Interviewer: How does a nanobody grip a site made largely of loops, where oily side chains and exposed backbone lie beside a positive charge? The target is an actinomycete lasso peptide biosynthesis B2 protein.

Target sequence: MQLPERRRAGTLIDRSMARGAVAAAHVIARLPPTRMRTVLSLLAARARPAPATTVTHAHSLVVAVSSYCAGWRGCLPRAIAVGLICRCSGTWPEWAAGVRATPPFAAHAWVVADGAIVGEPGGSTAFRALMRVPPGRSTAPELR

Starting nanobody: EVQLVESGGGLVQAGGSLRLSCVASGIILSWNFTAWYRQPPGNERDWVATIDNERIQYADSVKGRFTVSRDNAKNTLYLQMNSLEPEDTATYYCWDLFFNIWGQGTLVTVSS

The two are predicted to dock like this:
Amino acid sequence: MQLPERRRAGTLIDRSMARGAVAAAHVIARLPPTRMRTVLSLLAARARPAPATTVTHAHSLVVAVSSYCAGWRGCLPRAIAVGLICRCSGTWPEWAAGVRATPPFAAHAWVVADGAIVGEPGGSTAFRALMRVPPGRSTAPELR
Amino acid sequence: EVQLVESGGGLVQAGGSLRLSCVASGIILSWNFTAWYRQPPGNERDWVATIDNERIQYADSVKGRFTVSRDNAKNTLYLQMNSLEPEDTATYYCWDLFFNIWGQGTLVTVSS
Repeated sequence: MQLPERRRAGTLIDRSMARGAVAAAHVIARLPPTRMRTVLSLLAARARPAPATTVTHAHSLVVAVSSYCAGWRGCLPRAIAVGLICRCSGTWPEWAAGVRATPPFAAHAWVVADGAIVGEPGGSTAFRALMRVPPGRSTAPELR
Repeated sequence: EVQLVESGGGLVQAGGSLRLSCVASGIILSWNFTAWYRQPPGNERDWVATIDNERIQYADSVKGRFTVSRDNAKNTLYLQMNSLEPEDTATYYCWDLFFNIWGQGTLVTVSS
């Protein structure tokens, strides 16, 4: 069976790791926003910024193993799962949650690598961040 | 359980004022994105105003007449409505973005 996304989804070990990350992401996604921020900040605390290739690969694994995370309603656990996969290699993307910039208002969550949103439709101006969790080893706080 | 309860609606004459309250339980409004909407009789819900930690926004139809505020100690969102017009007659709802929940609504009727 040959589907481009499934051929890029990684090894059995990669997919097993992604399934674990998705399961953990669903648990974290049920937390109140204050506690969720705390948990994600602890995960990011000693992590280096994730390169765009790492984040893109993590995103492809998450959508390959979880149809819920592949859909529009799954943006929150999707973004958390991508972060968790990156954390397994000592990295973290810039994680964000927020709202559409104009009405109709709707919640969204996403990840950023190398200054660009990864794996979400629309440009960076479509959303306004209400919560950000950057990698903890950033050396340029003015860019936060 | 997370709940929003609106109150303060009633009958008021045109030109009058009314203050609506939305009391939240199970959430902290001070860092959330919350909004007022209204549903005129026989019509769809329309956006009125939003508030979060960074800014407050208003629909053009209510700018200058309506003011949103909140009391973080009481987990309460307020909508002060001044210079009311019959077109402001609607059921008013508060809405929380992160939990995607609505209150039951409070009816405001503005008579001429």

Designer: It must reconcile nonpolar packing with charge pairing. Numbering is sequential along each chain, not by antibody convention. Every structure and outcome here is a computed prediction, untested by experiment.

Interviewer: The starting design is our template. Its CDR1 Phe33 packs against target Val99, Phe105 and Leu130, and CDR2 Arg55 against the like-charged target Arg128. Is binding lost with F33Y and R55F?

Designer: Yes, predicted binding declines, and no reliable pose emerges. Tyrosine's hydroxyl may suit that oily patch poorly, but either mutation could be responsible.

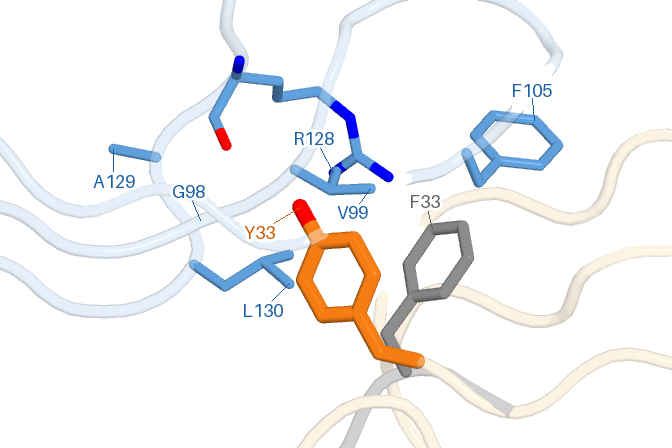
F33Y overlaid on the template pose near target Val99, Phe105 and Leu130, with the old side chain gray, the new orange and target residues blue. Each close-up shows one of several predicted models, with close polar atoms joined by dashes; the text goes by what most predictions agree on, which may be fewer bonds.

Interviewer: Binder Asp52, in CDR2, forms a salt bridge with target Arg128 and touches target Leu130. Is a variant with F33S, D52N and R55M predicted to bind more strongly?

Designer: No, it appears to bind more weakly, with no dependable placement. Losing both an aromatic ring and a negative charge could explain that.

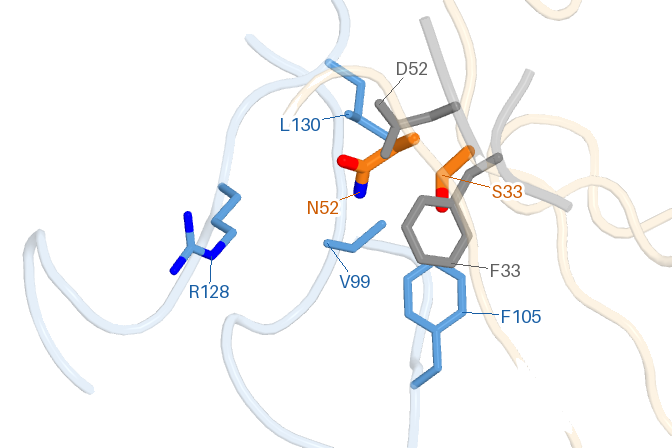
F33S and D52N with target Val99, Phe105, Arg128 and Leu130.

Interviewer: CDR3 Leu97 rests on target Val99, Ala106 and Ala107. Does L97A, together with D52E, reduce affinity?

Designer: No, it raises predicted affinity, and this variant becomes the template. Glu52 keeps the salt bridge, while Ala97 only grazes target Val99, Ala107 and Leu130. The pose shifts: framework Tyr37 gains a hydrogen bond to the backbone of target Phe105, binder Trp95 reaches target Ala106 and Ala107, and binder Arg55 stops packing on target Arg128. A smaller side chain and a longer acid may together let the nanobody settle differently.

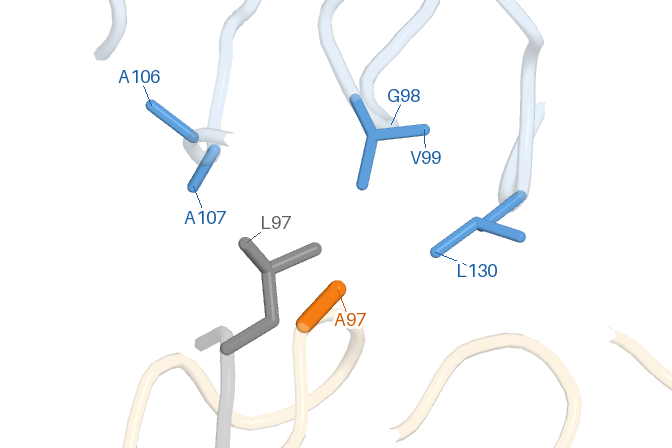
L97A with target Val99, Ala106, Ala107 and Leu130.

Interviewer: CDR3 Phe99 leans on Pro33 in a target helix. Would a variant with F99H and F33W outcompete the template?

Designer: No, it would plausibly lose by a wide margin, and its position is unresolved. Tryptophan may crowd the patch, or histidine may pack less well against proline.

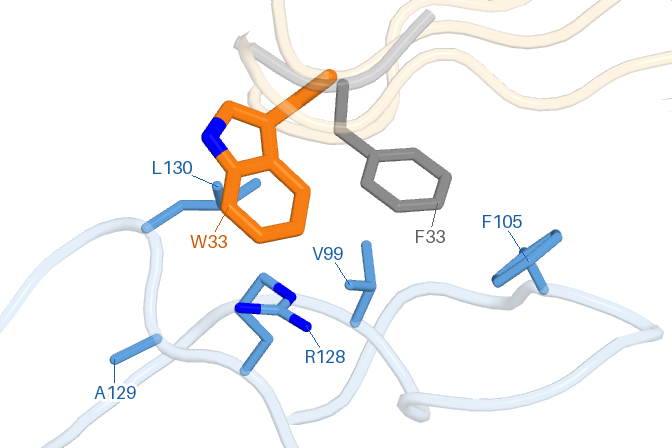
F33W overlaid on the template pose near target Val99, Phe105 and Leu130.

Interviewer: E52D shortens the acid facing target Arg128, and N100P replaces a CDR3 residue touching target Ala107. Should this pair be avoided?

Designer: Yes, predicted binding drops sharply, with no convincing pose. Aspartate makes the salt bridge in the starting design, so I suspect proline's backbone constraint, though the shifted pose might need glutamate's reach.

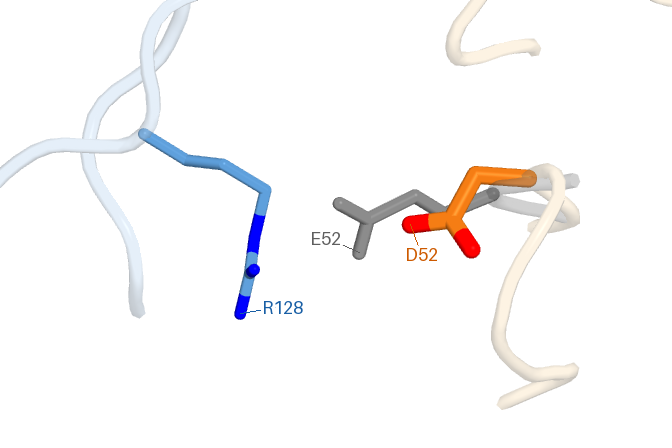
E52D overlaid on the template pose beside target Arg128.

Interviewer: CDR1 Asn32 just brushes target Leu130. Is binding lost with N32D, F33L and E52S?

Designer: Yes, modelled binding declines steeply, and the placement is uncertain. Serine cannot form the salt bridge and leucine lacks phenylalanine's flat face, so there are several possible causes.

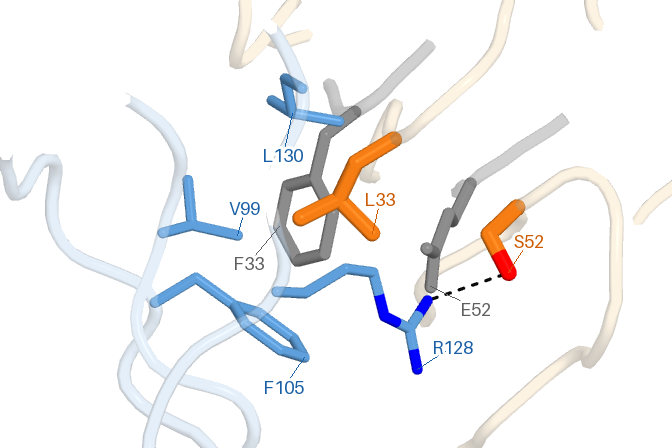
F33L and E52S with target Val99, Phe105, Arg128 and Leu130.

Interviewer: CDR1 Ser30 has no steady contact, CDR3 Phe98 touches target Pro33 and Met131, and binder Phe99 shares that proline. Is the S30E, F98L, F99Y variant predicted to bind more strongly?

Designer: Yes, it appears to, and it becomes the template. Leu98 meets target Pro33 and Leu130, Tyr99 stays on the proline, and Glu30 finds no lasting partner. Both CDR3 replacements still offer nonpolar surface, which probably suits proline, but I cannot credit any one mutation.

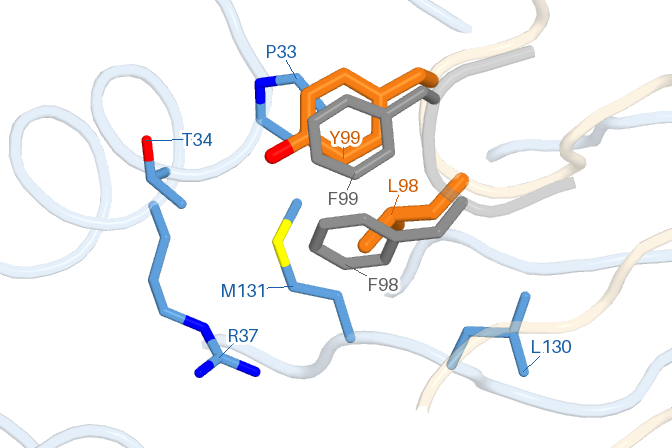
F98L and F99Y with target Pro33, Leu130 and Met131.

Interviewer: CDR3 Trp95 spans target Phe105, Ala106 and Ala107, while binder Glu52 and Arg55 face target Arg128. Does combining E52L, R55S and W95F reduce affinity?

Designer: Yes, it greatly reduces predicted affinity, leaving no trustworthy pose. Any relief from removing the like charge is presumably outweighed by losing the acid, shrinking the ring, or both.

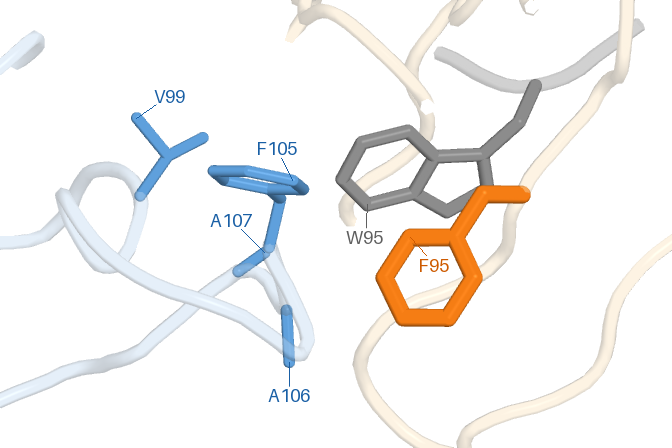
W95F with target Val99, Phe105, Ala106 and Ala107.

Interviewer: CDR1 Ile28 and Trp31 make no steady contact in this template, although Trp31 initially touches target Pro33 and Thr34. Would the I28N, W31N variant outcompete it?

Designer: Yes, plausibly it would, so both mutations carry forward. Neither asparagine holds a contact, and the interface does not explain the predicted gain. Polar side chains may simply suit these positions.

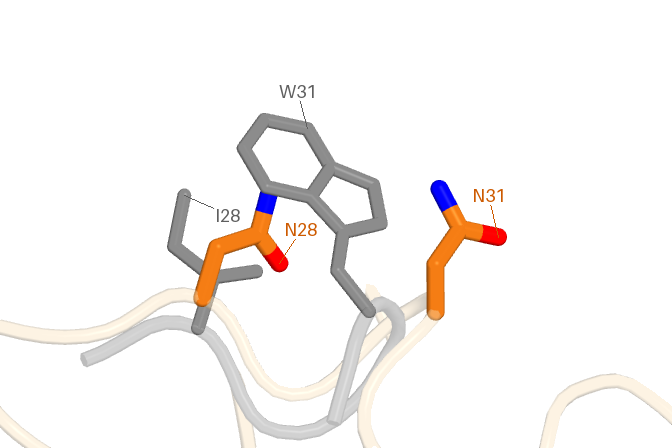
I28N and W31N, with no target residue close enough to draw.

Interviewer: Binder Arg55 remains near target Arg128, CDR2 Ile56 has no steady partner, and binder Ala97 grazes target Val99, Ala107 and Leu130. Should R55K, I56L and A97G together be avoided?

Designer: Yes, computed binding drops heavily, without a settled pose. The first two mutations are conservative, whereas glycine removes a methyl group and may loosen CDR3.

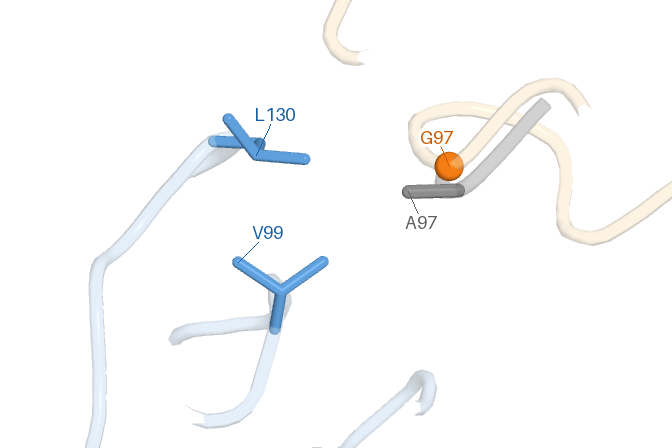
A97G overlaid on the template pose near target Val99 and Leu130.

Interviewer: CDR2 Thr50 now only skims target Phe105, which binder Phe33 also contacts. Is binding lost with F33R and T50I?

Designer: Yes, predicted binding falls a long way, and no clear arrangement emerges. Arginine would bring charge into an oily patch near target Arg128, a likely penalty, though isoleucine could contribute.

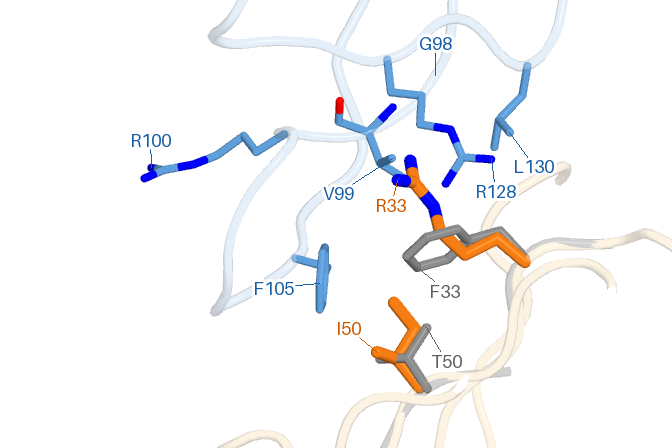
F33R overlaid on the template pose near target Val99, Phe105, Arg128 and Leu130.

Interviewer: E52Y replaces the salt-bridging acid, and A97G trims that lightly touching alanine. Is this variant predicted to bind more strongly?

Designer: No, it appears to bind far more weakly, with no credible pose. Tyrosine can stack against arginine but cannot balance its charge, and glycine is again a suspect.

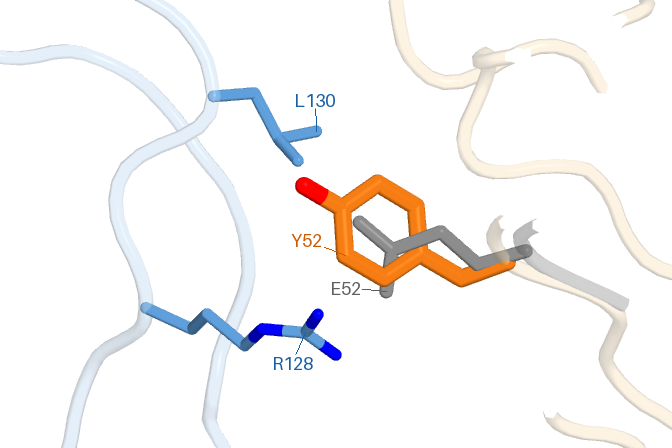
E52Y overlaid on the template pose near target Arg128 and Leu130.

Interviewer: CDR2 Asn53 has no steady contact. Does N53G, with R55K and I56L, reduce affinity?

Designer: No, it raises predicted affinity, giving a new template. Lys55 still sits near the like-charged target Arg128, and Gly53 and Leu56 hold no contacts, so the cause is unclear. Since R55K and I56L are tolerated here, A97G looks the likelier culprit earlier, unless Gly53 compensates for them.

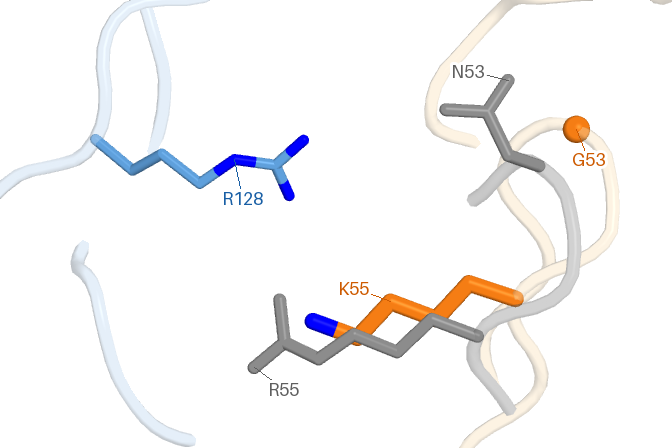
R55K and N53G with target Arg128.

Interviewer: Binder Phe33 and Trp95 both press on target Phe105. Would the F33I, W95I variant outcompete the template?

Designer: No, it would plausibly lose heavily, and its placement is unreliable. Isoleucine is hydrophobic, but its branched shape probably cannot replace broad aromatic faces.

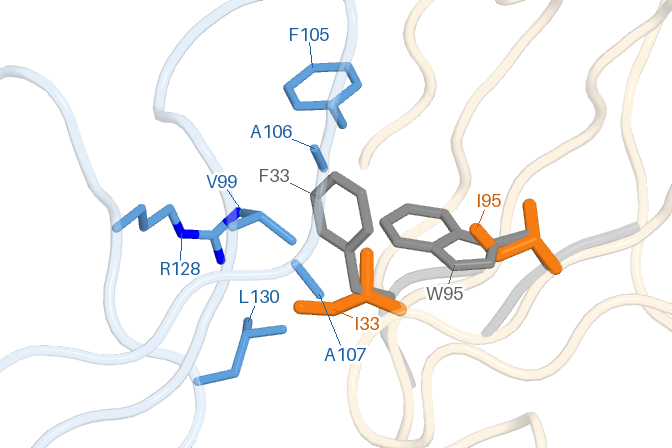
F33I and W95I overlaid on the template pose near target Val99, Phe105, Ala106 and Ala107.

Interviewer: F33W enlarges the ring on target Val99, Phe105 and Leu130, and E52V replaces the partner of target Arg128. Should this pair be avoided?

Designer: Yes, predicted binding plunges, with no firm pose. Crowding and a lost salt bridge are both reasonable explanations.

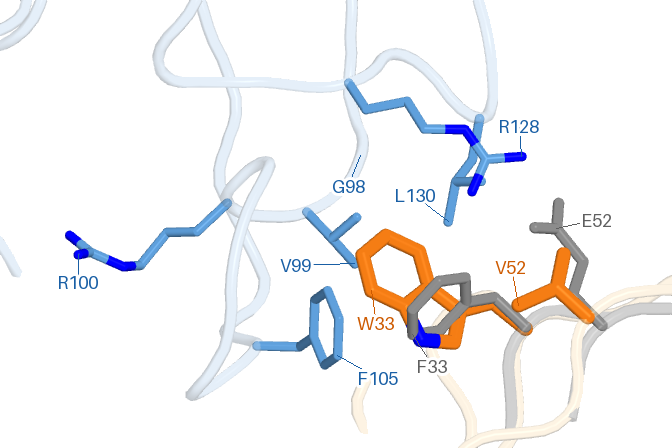
F33W and E52V overlaid on the template pose near target Phe105, Arg128 and Leu130.

Interviewer: Which design comes out best overall?

Designer: The one carrying I28N, S30E, W31N, D52E, N53G, R55K, I56L, L97A, F98L and F99Y. It is predicted to bind far better than the start, with moderate confidence in its interface.

Final sequence: EVQLVESGGGLVQAGGSLRLSCVASGINLENNFTAWYRQPPGNERDWVATIEGEKLQYADSVKGRFTVSRDNAKNTLYLQMNSLEPEDTATYYCWDALYNIWGQGTLVTVSS

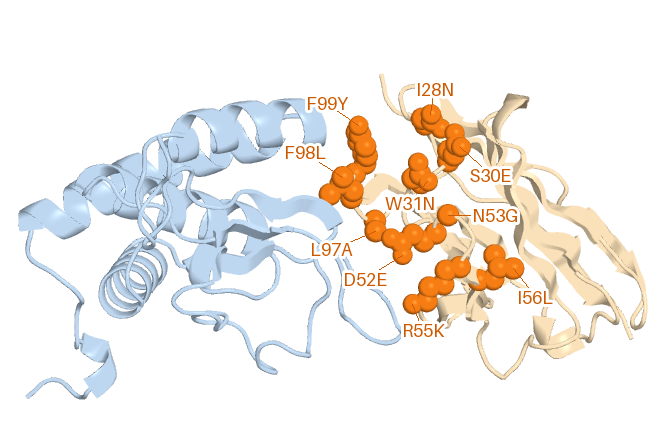
The final complex, with the target pale blue, the binder pale orange and mutated side chains as orange spheres.

Interviewer: What does this target want from a binder?

Designer: The predictions favor aromatic side chains around target Phe105: binder Phe33, Trp47 and Trp95, with Tyr37 hydrogen bonding to its backbone. They favor an acid at binder position 52 for target Arg128, and tolerate Lys55 nearby. In CDR3, they favor small Ala97, Leu98 against target Pro33 and Met131, Tyr99 on that same proline, and Asn100 beside target Ala107.

They disfavor replacing binder Phe33 or Trp95, removing the acid, and introducing Gly97 or Pro100. Because every variant combines mutations, those warnings are inferences from combinations rather than verdicts on single residues.